Side-chain swaps in a minibinder against a DUF5680 protein

The target is a DUF5680 domain-containing protein from the Terrabacteria group: MNHELSAFLCEAKKKTYANQSAKKLNPSREGAVDYEYSHGQMLYHDTYFGGTRFMGEEVVYRNDQTPVWGMNYYGIMLEESLTNEVFNQVLHPALMLVGSDDMLPVRGPREWRIGDYRYEFQVNGQLELFEGEERIFKGDRVVYILKCHGGTIQK

The starting binder, our first working design, has 91 residues: NEKFTNAVLGLFVDLMDGVEDKGALRSFAQVQGQMFIYIFKKEYDKAKAYLNQVIAEAPEKYKPKLKKFRKDFNEALEEHLKEEAAEEAQQ

Co-folded model of the target and the binder:
Amino acid sequence: MNHELSAFLCEAKKKTYANQSAKKLNPSREGAVDYEYSHGQMLYHDTYFGGTRFMGEEVVYRNDQTPVWGMNYYGIMLEESLTNEVFNQVLHPALMLVGSDDMLPVRGPREWRIGDYRYEFQVNGQLELFEGEERIFKGDRVVYILKCHGGTIQK
Amino acid sequence: NEKFTNAVLGLFVDLMDGVEDKGALRSFAQVQGQMFIYIFKKEYDKAKAYLNQVIAEAPEKYKPKLKKFRKDFNEALEEHLKEEAAEEAQQ
Repeated sequence: MNHELSAFLCEAKKKTYANQSAKKLNPSREGAVDYEYSHGQMLYHDTYFGGTRFMGEEVVYRNDQTPVWGMNYYGIMLEESLTNEVFNQVLHPALMLVGSDDMLPVRGPREWRIGDYRYEFQVNGQLELFEGEERIFKGDRVVYILKCHGGTIQK
Repeated sequence: NEKFTNAVLGLFVDLMDGVEDKGALRSFAQVQGQMFIYIFKKEYDKAKAYLNQVIAEAPEKYKPKLKKFRKDFNEALEEHLKEEAAEEAQQ
């Protein structure tokens, strides 16, 4: 399960939340944006609210519609004038690198740099139970933070 | 401008789709970051020149994907510039 789940998460995240051009679903709740991806016996569903300050959740289901894994997240642009630069130039390419290093494949790599921006991701725990923090710096200044946590779901 | 940036994001997802080599993925992520630096500064000639350099230096196995990306990017850019010109004419 962990190897299969890990590989599926990498594929689903690249197809959905790292890619703003991904096919959007009808909202599951008022004000939400929803994305979905399925392959084999698993379905990934991401629901989030907001833009420059945002929260959301990702859930993986098995064929019988049983939820088996999930992650909650909250992110914030600390300098809203930089939103387009941070999302398009830094965050999206960093998130496309999910699974490219030894980090848990729940966000981006441990570190990635472009221009005067630096993306950093720290995570504690394992895929079954973890917490993490994602930051983007412009020079010495933090301009974006996201906090996340999650793990396996069992009836 | 959101229309153009969203189109370019989609092209990068297509470029990276199915790429398993971690070094190549990191290189494509760098290309995305740099292309958006040029795009946000409206330095489109530099973006085109950079993309030509990326293709020239790329491993042969990635040149077809990169050439398709260049074609699609140039088409998206041409449409974007046309829309900017039409908006200016309406002012």

Every structure and binding effect described here is computed, and none is measured.

The site spans the target's helical stretches around Lys15 and from Glu85 to Leu97, nearby loops, and a strand from Glu111 to Ile114. The binder's first helix lies against target His92 and Met96. Its second runs past target Leu97, Pro93 and Gln89 and also reaches the strand.

Would a variant with Q30I and Q32N bind more weakly or more strongly? Far more weakly, the prediction says. On the binder's second helix, Gln30 hydrogen-bonds to the backbone of target Arg113, and Gln32 rests on target Pro93. Isoleucine's side chain cannot make that bond, but the variant has no reliable modelled position, and neither swap can be singled out.

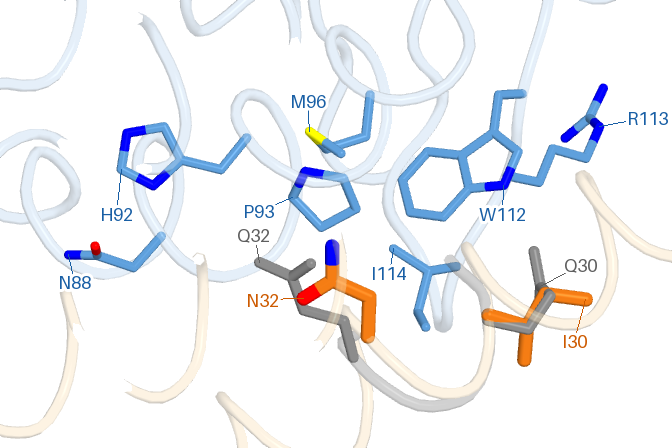
Q30I and Q32N near target Pro93, Trp112 and Arg113, with old side chains gray, new ones orange and target residues blue. Dashes in these pictures mark polar contacts in a single prediction; the description keeps to bonds found in a majority of the models.

Are G10S and Q32V bad news for binding? Yes, predicted binding suffers. Binder Ser10 only grazes target Ala18 and Gln20, where glycine had no steady contact, and the shorter Val32 loses target Pro93. Binder Arg26 also trades target Leu97 for a bond to the Glu111 backbone. The gains may be too small to cover the lost packing.

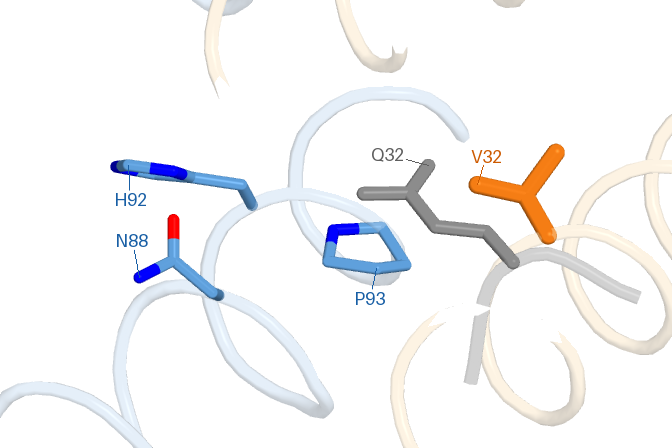
Q32V beside target Asn88, His92 and Pro93.

Does A29W damage binding? It does, severely, in the model. Binder Ala29 nestles among target Pro93, Leu97 and Trp112. With tryptophan there, no trustworthy complex emerges, which suggests that a space suited to a methyl group cannot take a double ring.

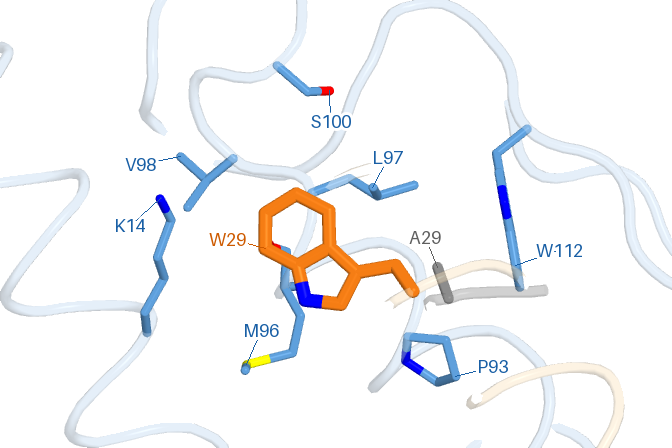
A29W among target Pro93, Leu97 and Trp112.

Would you expect K22N and Q30E to help? No, they should hinder binding badly. Binder Asn22 keeps lysine's contact with target Ser100 and adds a bond to its backbone. Binder Glu30, however, loses the bond to target Arg113 and only brushes the strand. Unlike glutamine, charged glutamate has no side-chain hydrogen to donate, a plausible cause.

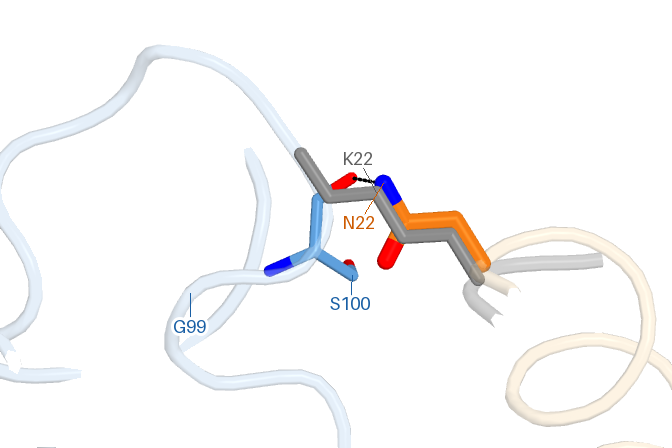
K22N beside target Gly99 and Ser100.

Do A29L and F40L make binding weaker or stronger? Much weaker, by prediction, with no dependable placement on the target. Binder Phe40 had rested against target Asn84 and Asn88. Leucine at binder position 29 may crowd its niche, as tryptophan seemed to, though the paired swap leaves the blame uncertain.

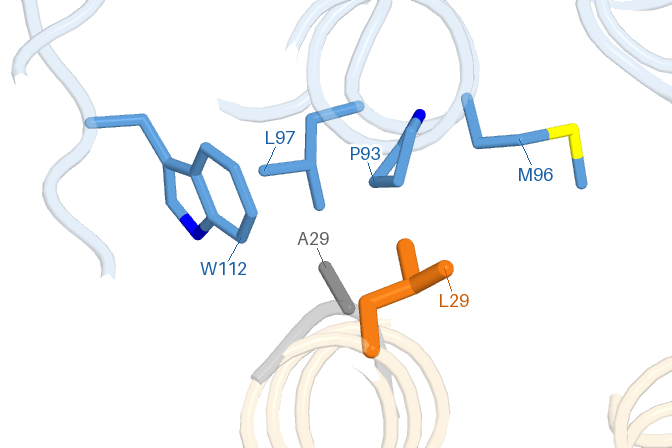
A29L with target Pro93, Met96, Leu97 and Trp112.

Do M16V and R26H spell trouble? Yes, computed binding drops sharply. Binder Met16 packs against target Met96, which the shorter valine scarcely reaches. At binder position 26, histidine leans on target Trp112, whereas arginine lay against Leu97. Together they may loosen the hold on this greasy part of the target helix.

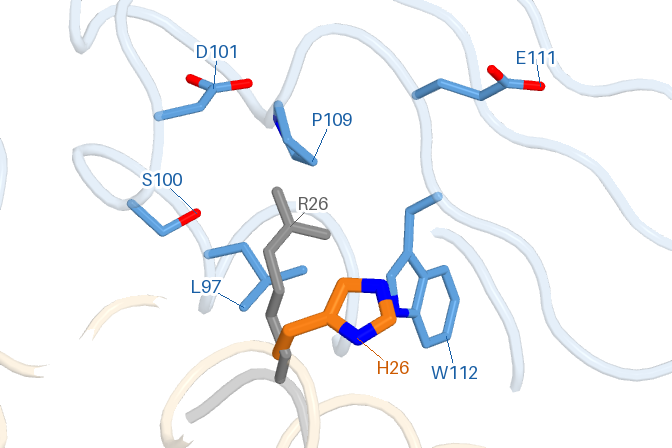
R26H near target Leu97, Glu111 and Trp112.

Do L9H and V13Q harm binding? They don't; predicted binding improves. On the binder's first helix, Leu9 and Val13 simply packed against target His92 and Met96. Now His9 hydrogen-bonds to target Asn88 and His92, while Gln13 bonds to target Asn19 and the backbone of Lys14 and Tyr17. Binder Asn6 also meets target Gln20. This edge of the site seems to reward polar partners, and both swaps enter the working design.

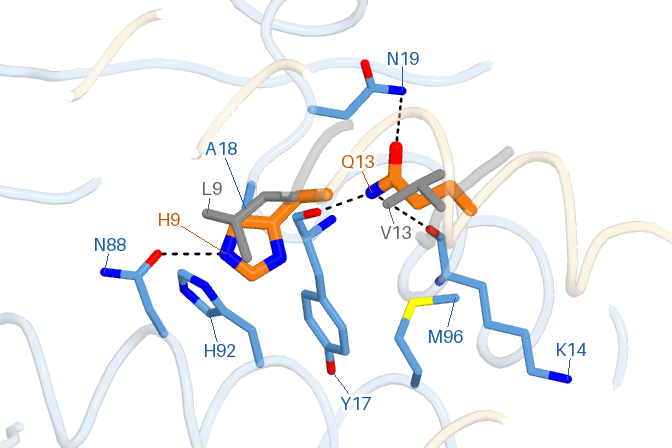
L9H and V13Q with target Lys14, Tyr17, Asn19, Asn88 and His92.

Should F36Y and F40Y help the binder engage? No, they are expected to hinder it greatly. Each adds only a hydroxyl to the second helix. Binder Tyr36 keeps target Asn88 and Gln89 and adds Pro93, but Tyr40 gives up packing on target Asn84, Glu85 and Asn88, merely skimming Glu85. Binder His9 and Ile37 lose some packing too, so the longer side chains may unsettle the fit.

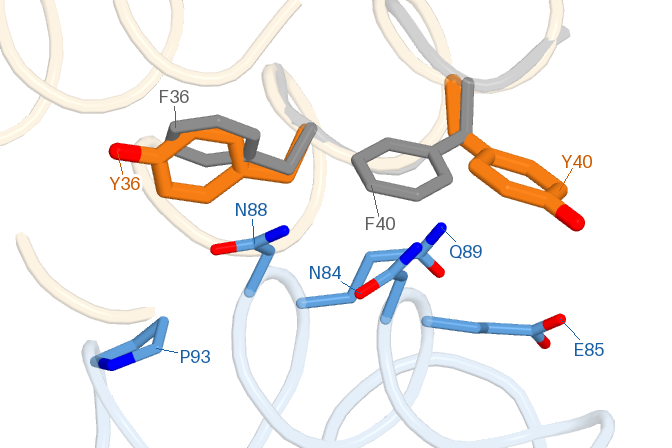
F36Y and F40Y near target Glu85, Asn88 and Gln89.

Would F40D alone bind more weakly or more strongly? More strongly, the model says. Binder Asp40 exchanges the ring's contacts with target Asn84, Glu85 and Asn88 for packing and a hydrogen bond with Gln89. Elsewhere, binder Gln32 gains a bond to target Tyr17 and binder Ala29 settles against target Pro93, although binder Gln13 lets go of target Asn19. A small hydrogen-bond acceptor appears to suit this polar patch. F40D joins the working design.

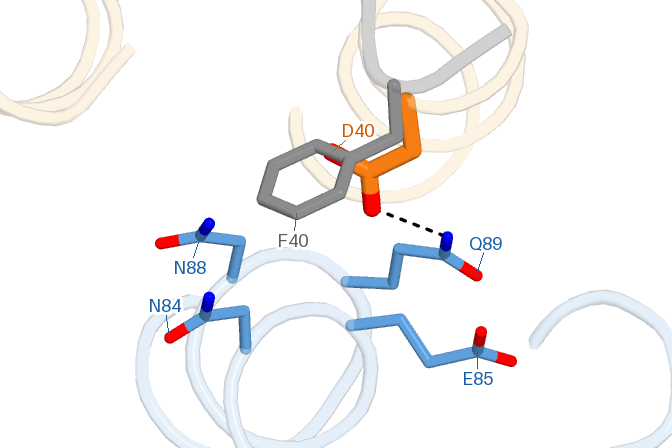
F40D with target Asn84, Glu85, Asn88 and Gln89.

Are H9L and I37Y bad news? Yes, modelled binding falls. Restoring binder Leu9 keeps contact with target His92 but removes histidine's bonds to it and to Asn88. Binder Tyr37 touches target Gln89 without isoleucine's reach to Ile114, and the bond to target Tyr17 disappears. A new bond from binder Asp40 to target Asn88 apparently cannot compensate.

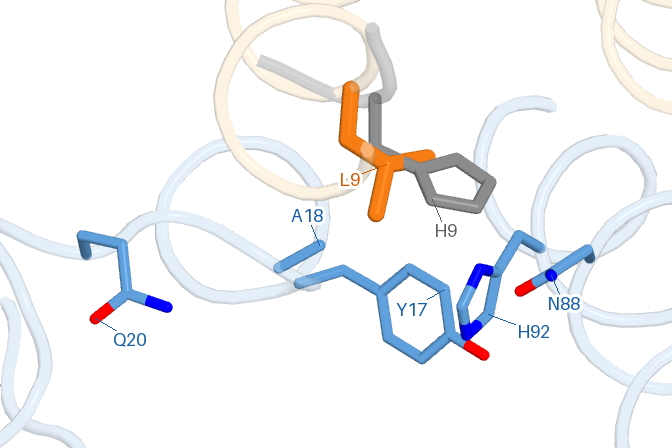
H9L beside target Ala18, Asn88 and His92.

Do Q13G and I37K damage binding? They don't; predicted binding holds about level. Binder Gln13, by now bonded to the backbone of target Lys15, gives way to a glycine that hardly meets the target. Binder Lys37 keeps target Gln89 but loses Ile114, and bonds to target His92 and Tyr17 go. A new backbone-to-backbone bond between binder Gly10 and target Ala18 may offset these losses. The working design stays unchanged.

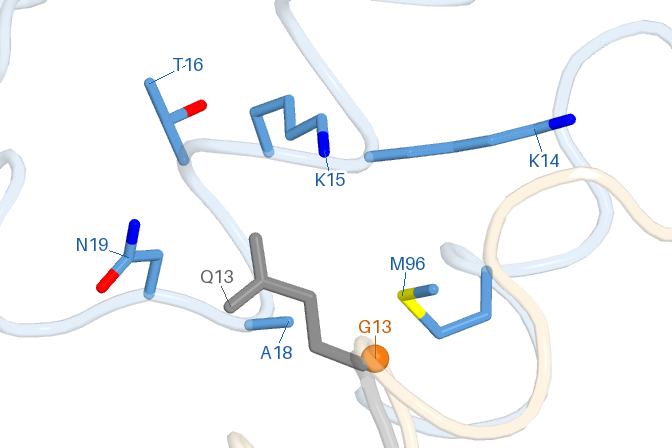
Q13G near target Lys15, Ala18 and Met96.

Would you expect H9Q and G33M to help? No, they should hurt badly, and the model finds no convincing bound arrangement. Besides replacing the histidine that bonds to target Asn88 and His92, this variant puts a long side chain where binder Gly33 sits close to target Gln89, Pro93, Trp112 and Ile114. Either swap could be responsible.

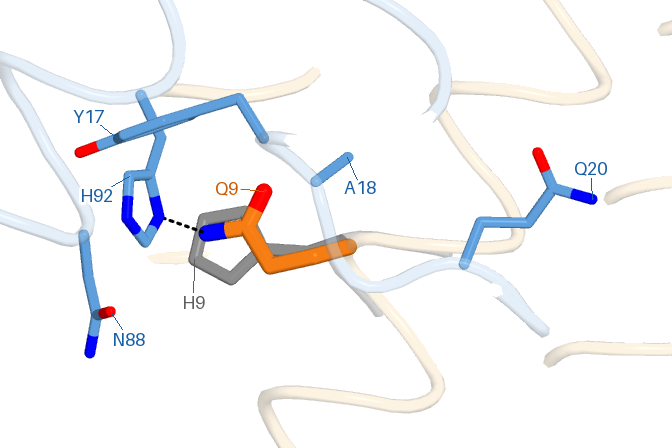
H9Q with target Ala18, Asn88 and His92.

Is Q30I on its own weaker or stronger than the working design? Weaker, by prediction. Binder Gln30 lies against target Trp112 and bonds to the Arg113 backbone, whereas isoleucine only grazes the strand. Binder Ile37 also slips off target Ile114. This single swap points to the value of glutamine's amide beside an exposed backbone.

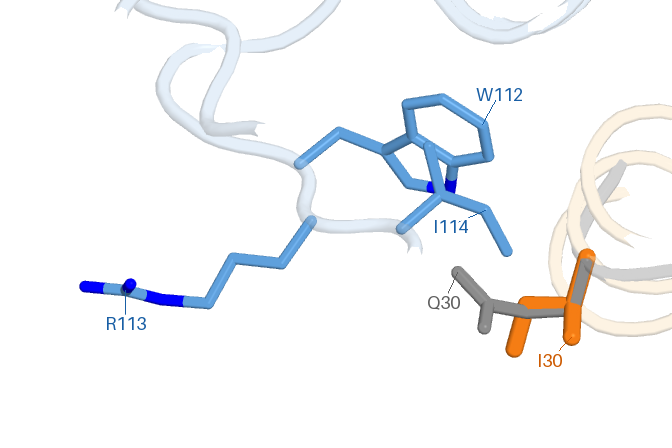
Q30I beside target Trp112, Arg113 and Ile114.

Does G33Y spell trouble? Yes, a large predicted loss. Binder Tyr33 packs against target Gln89, Ile114 and Gly115, much more contact than glycine offered. But binder Gln30 loses its hold on target Trp112 and Arg113, and binder Gln32 its bond to target Tyr17. The ring probably acts as a wedge, gaining contacts at its neighbours' expense.

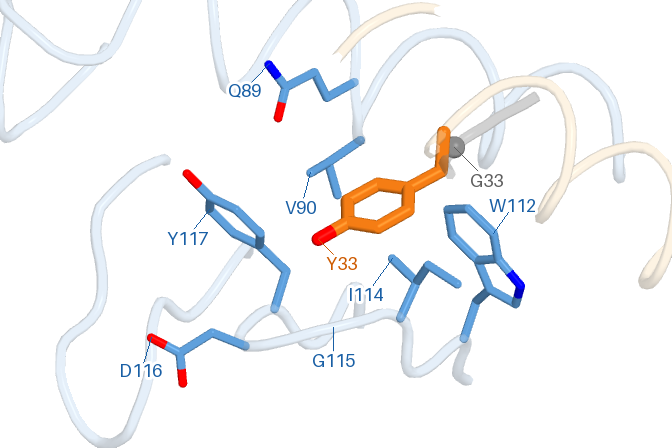
G33Y among target Gln89, Trp112, Ile114 and Gly115.

Do Q30L and I37S harm binding? They do; computed binding declines. Binder Leu30 packs against target Trp112 and Ile114 but cannot supply the backbone bond, while little Ser37 loses target Ile114 and scarcely reaches Gln89. The bond to target Tyr17 goes as well. Greasy contact with the strand seems insufficient to cover these losses.

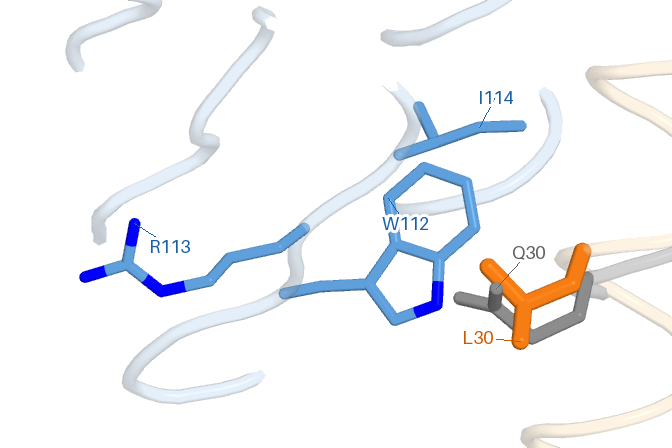
Q30L with target Trp112, Arg113 and Ile114.

Should G33L help the binder engage? No, it is expected to hinder it severely. The variant cannot be placed with confidence, so there are no new contacts to read. Taken with methionine and tyrosine, leucine suggests that binder Gly33 is useful because it lets the second helix sit close to the target.

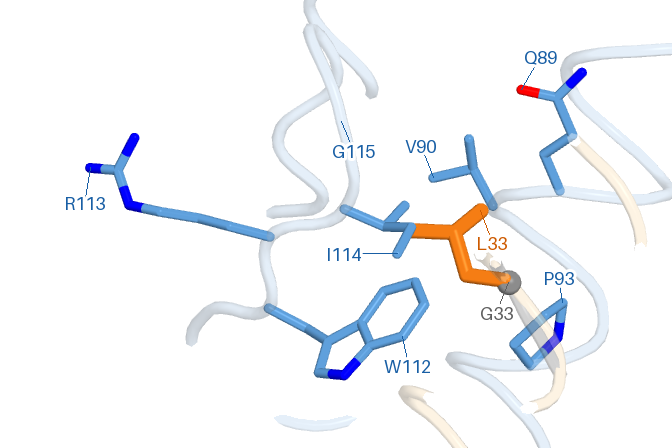
G33L laid onto the earlier design's pose, near target Gln89, Pro93, Trp112 and Ile114.

Would Q30K with I37Q bind more weakly or more strongly? More weakly, in the model. Binder Lys30 only skims target Trp112 and Ile114 and makes no bond to Arg113. Binder Gln37 keeps target Gln89 but not Ile114, and the bond to target Tyr17 is lost again. Lysine can donate hydrogen bonds, so glutamine's length and shape may matter too at position 30.

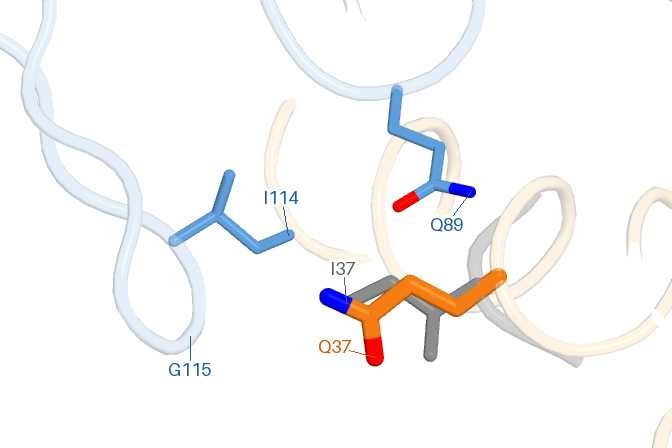
I37Q beside target Gln89, Ile114 and Gly115.

The best design carries L9H, V13Q and F40D, has a confidently modelled interface, and is predicted to bind far better than the start: NEKFTNAVHGLFQDLMDGVEDKGALRSFAQVQGQMFIYIDKKEYDKAKAYLNQVIAEAPEKYKPKLKKFRKDFNEALEEHLKEEAAEEAQQ

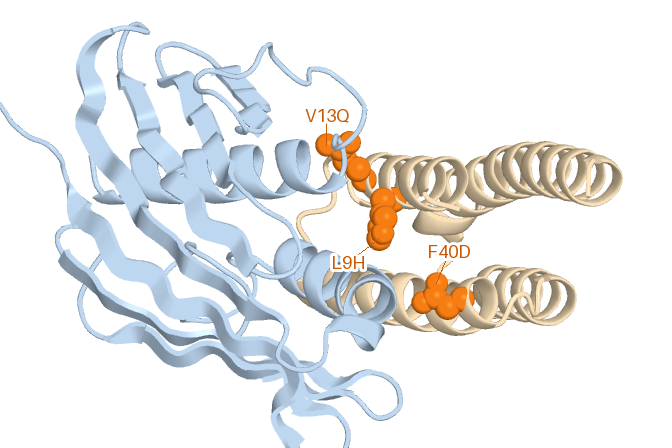
The whole final complex, with the target pale blue, the binder pale orange and the side chains that differ from the start as orange spheres.

The predictions favor a close-fitting centre with polar partners around it. On the binder, keep Ala29 and Gly33 tiny, since every variant with bulk there fares much worse. Keep Gln30 against the target strand, where no greasy or charged replacement tried holds the backbone bond, and Gln32 within reach of target Tyr17 and Pro93.

At the edges, the predictions favor binder His9 facing target Asn88 and His92, and a small acceptor, Asp40, facing target Gln89. The case for binder Gln13 is less firm, since one variant does about as well without it. Binder Met16, Arg26, Phe36 and Ile37 supply packing that looks worth preserving, though none is swapped alone, and the salt bridge from binder Asp17 to target Lys15 goes untested. Above all, avoid adding bulk for extra contact when it displaces the hydrogen bonds next door.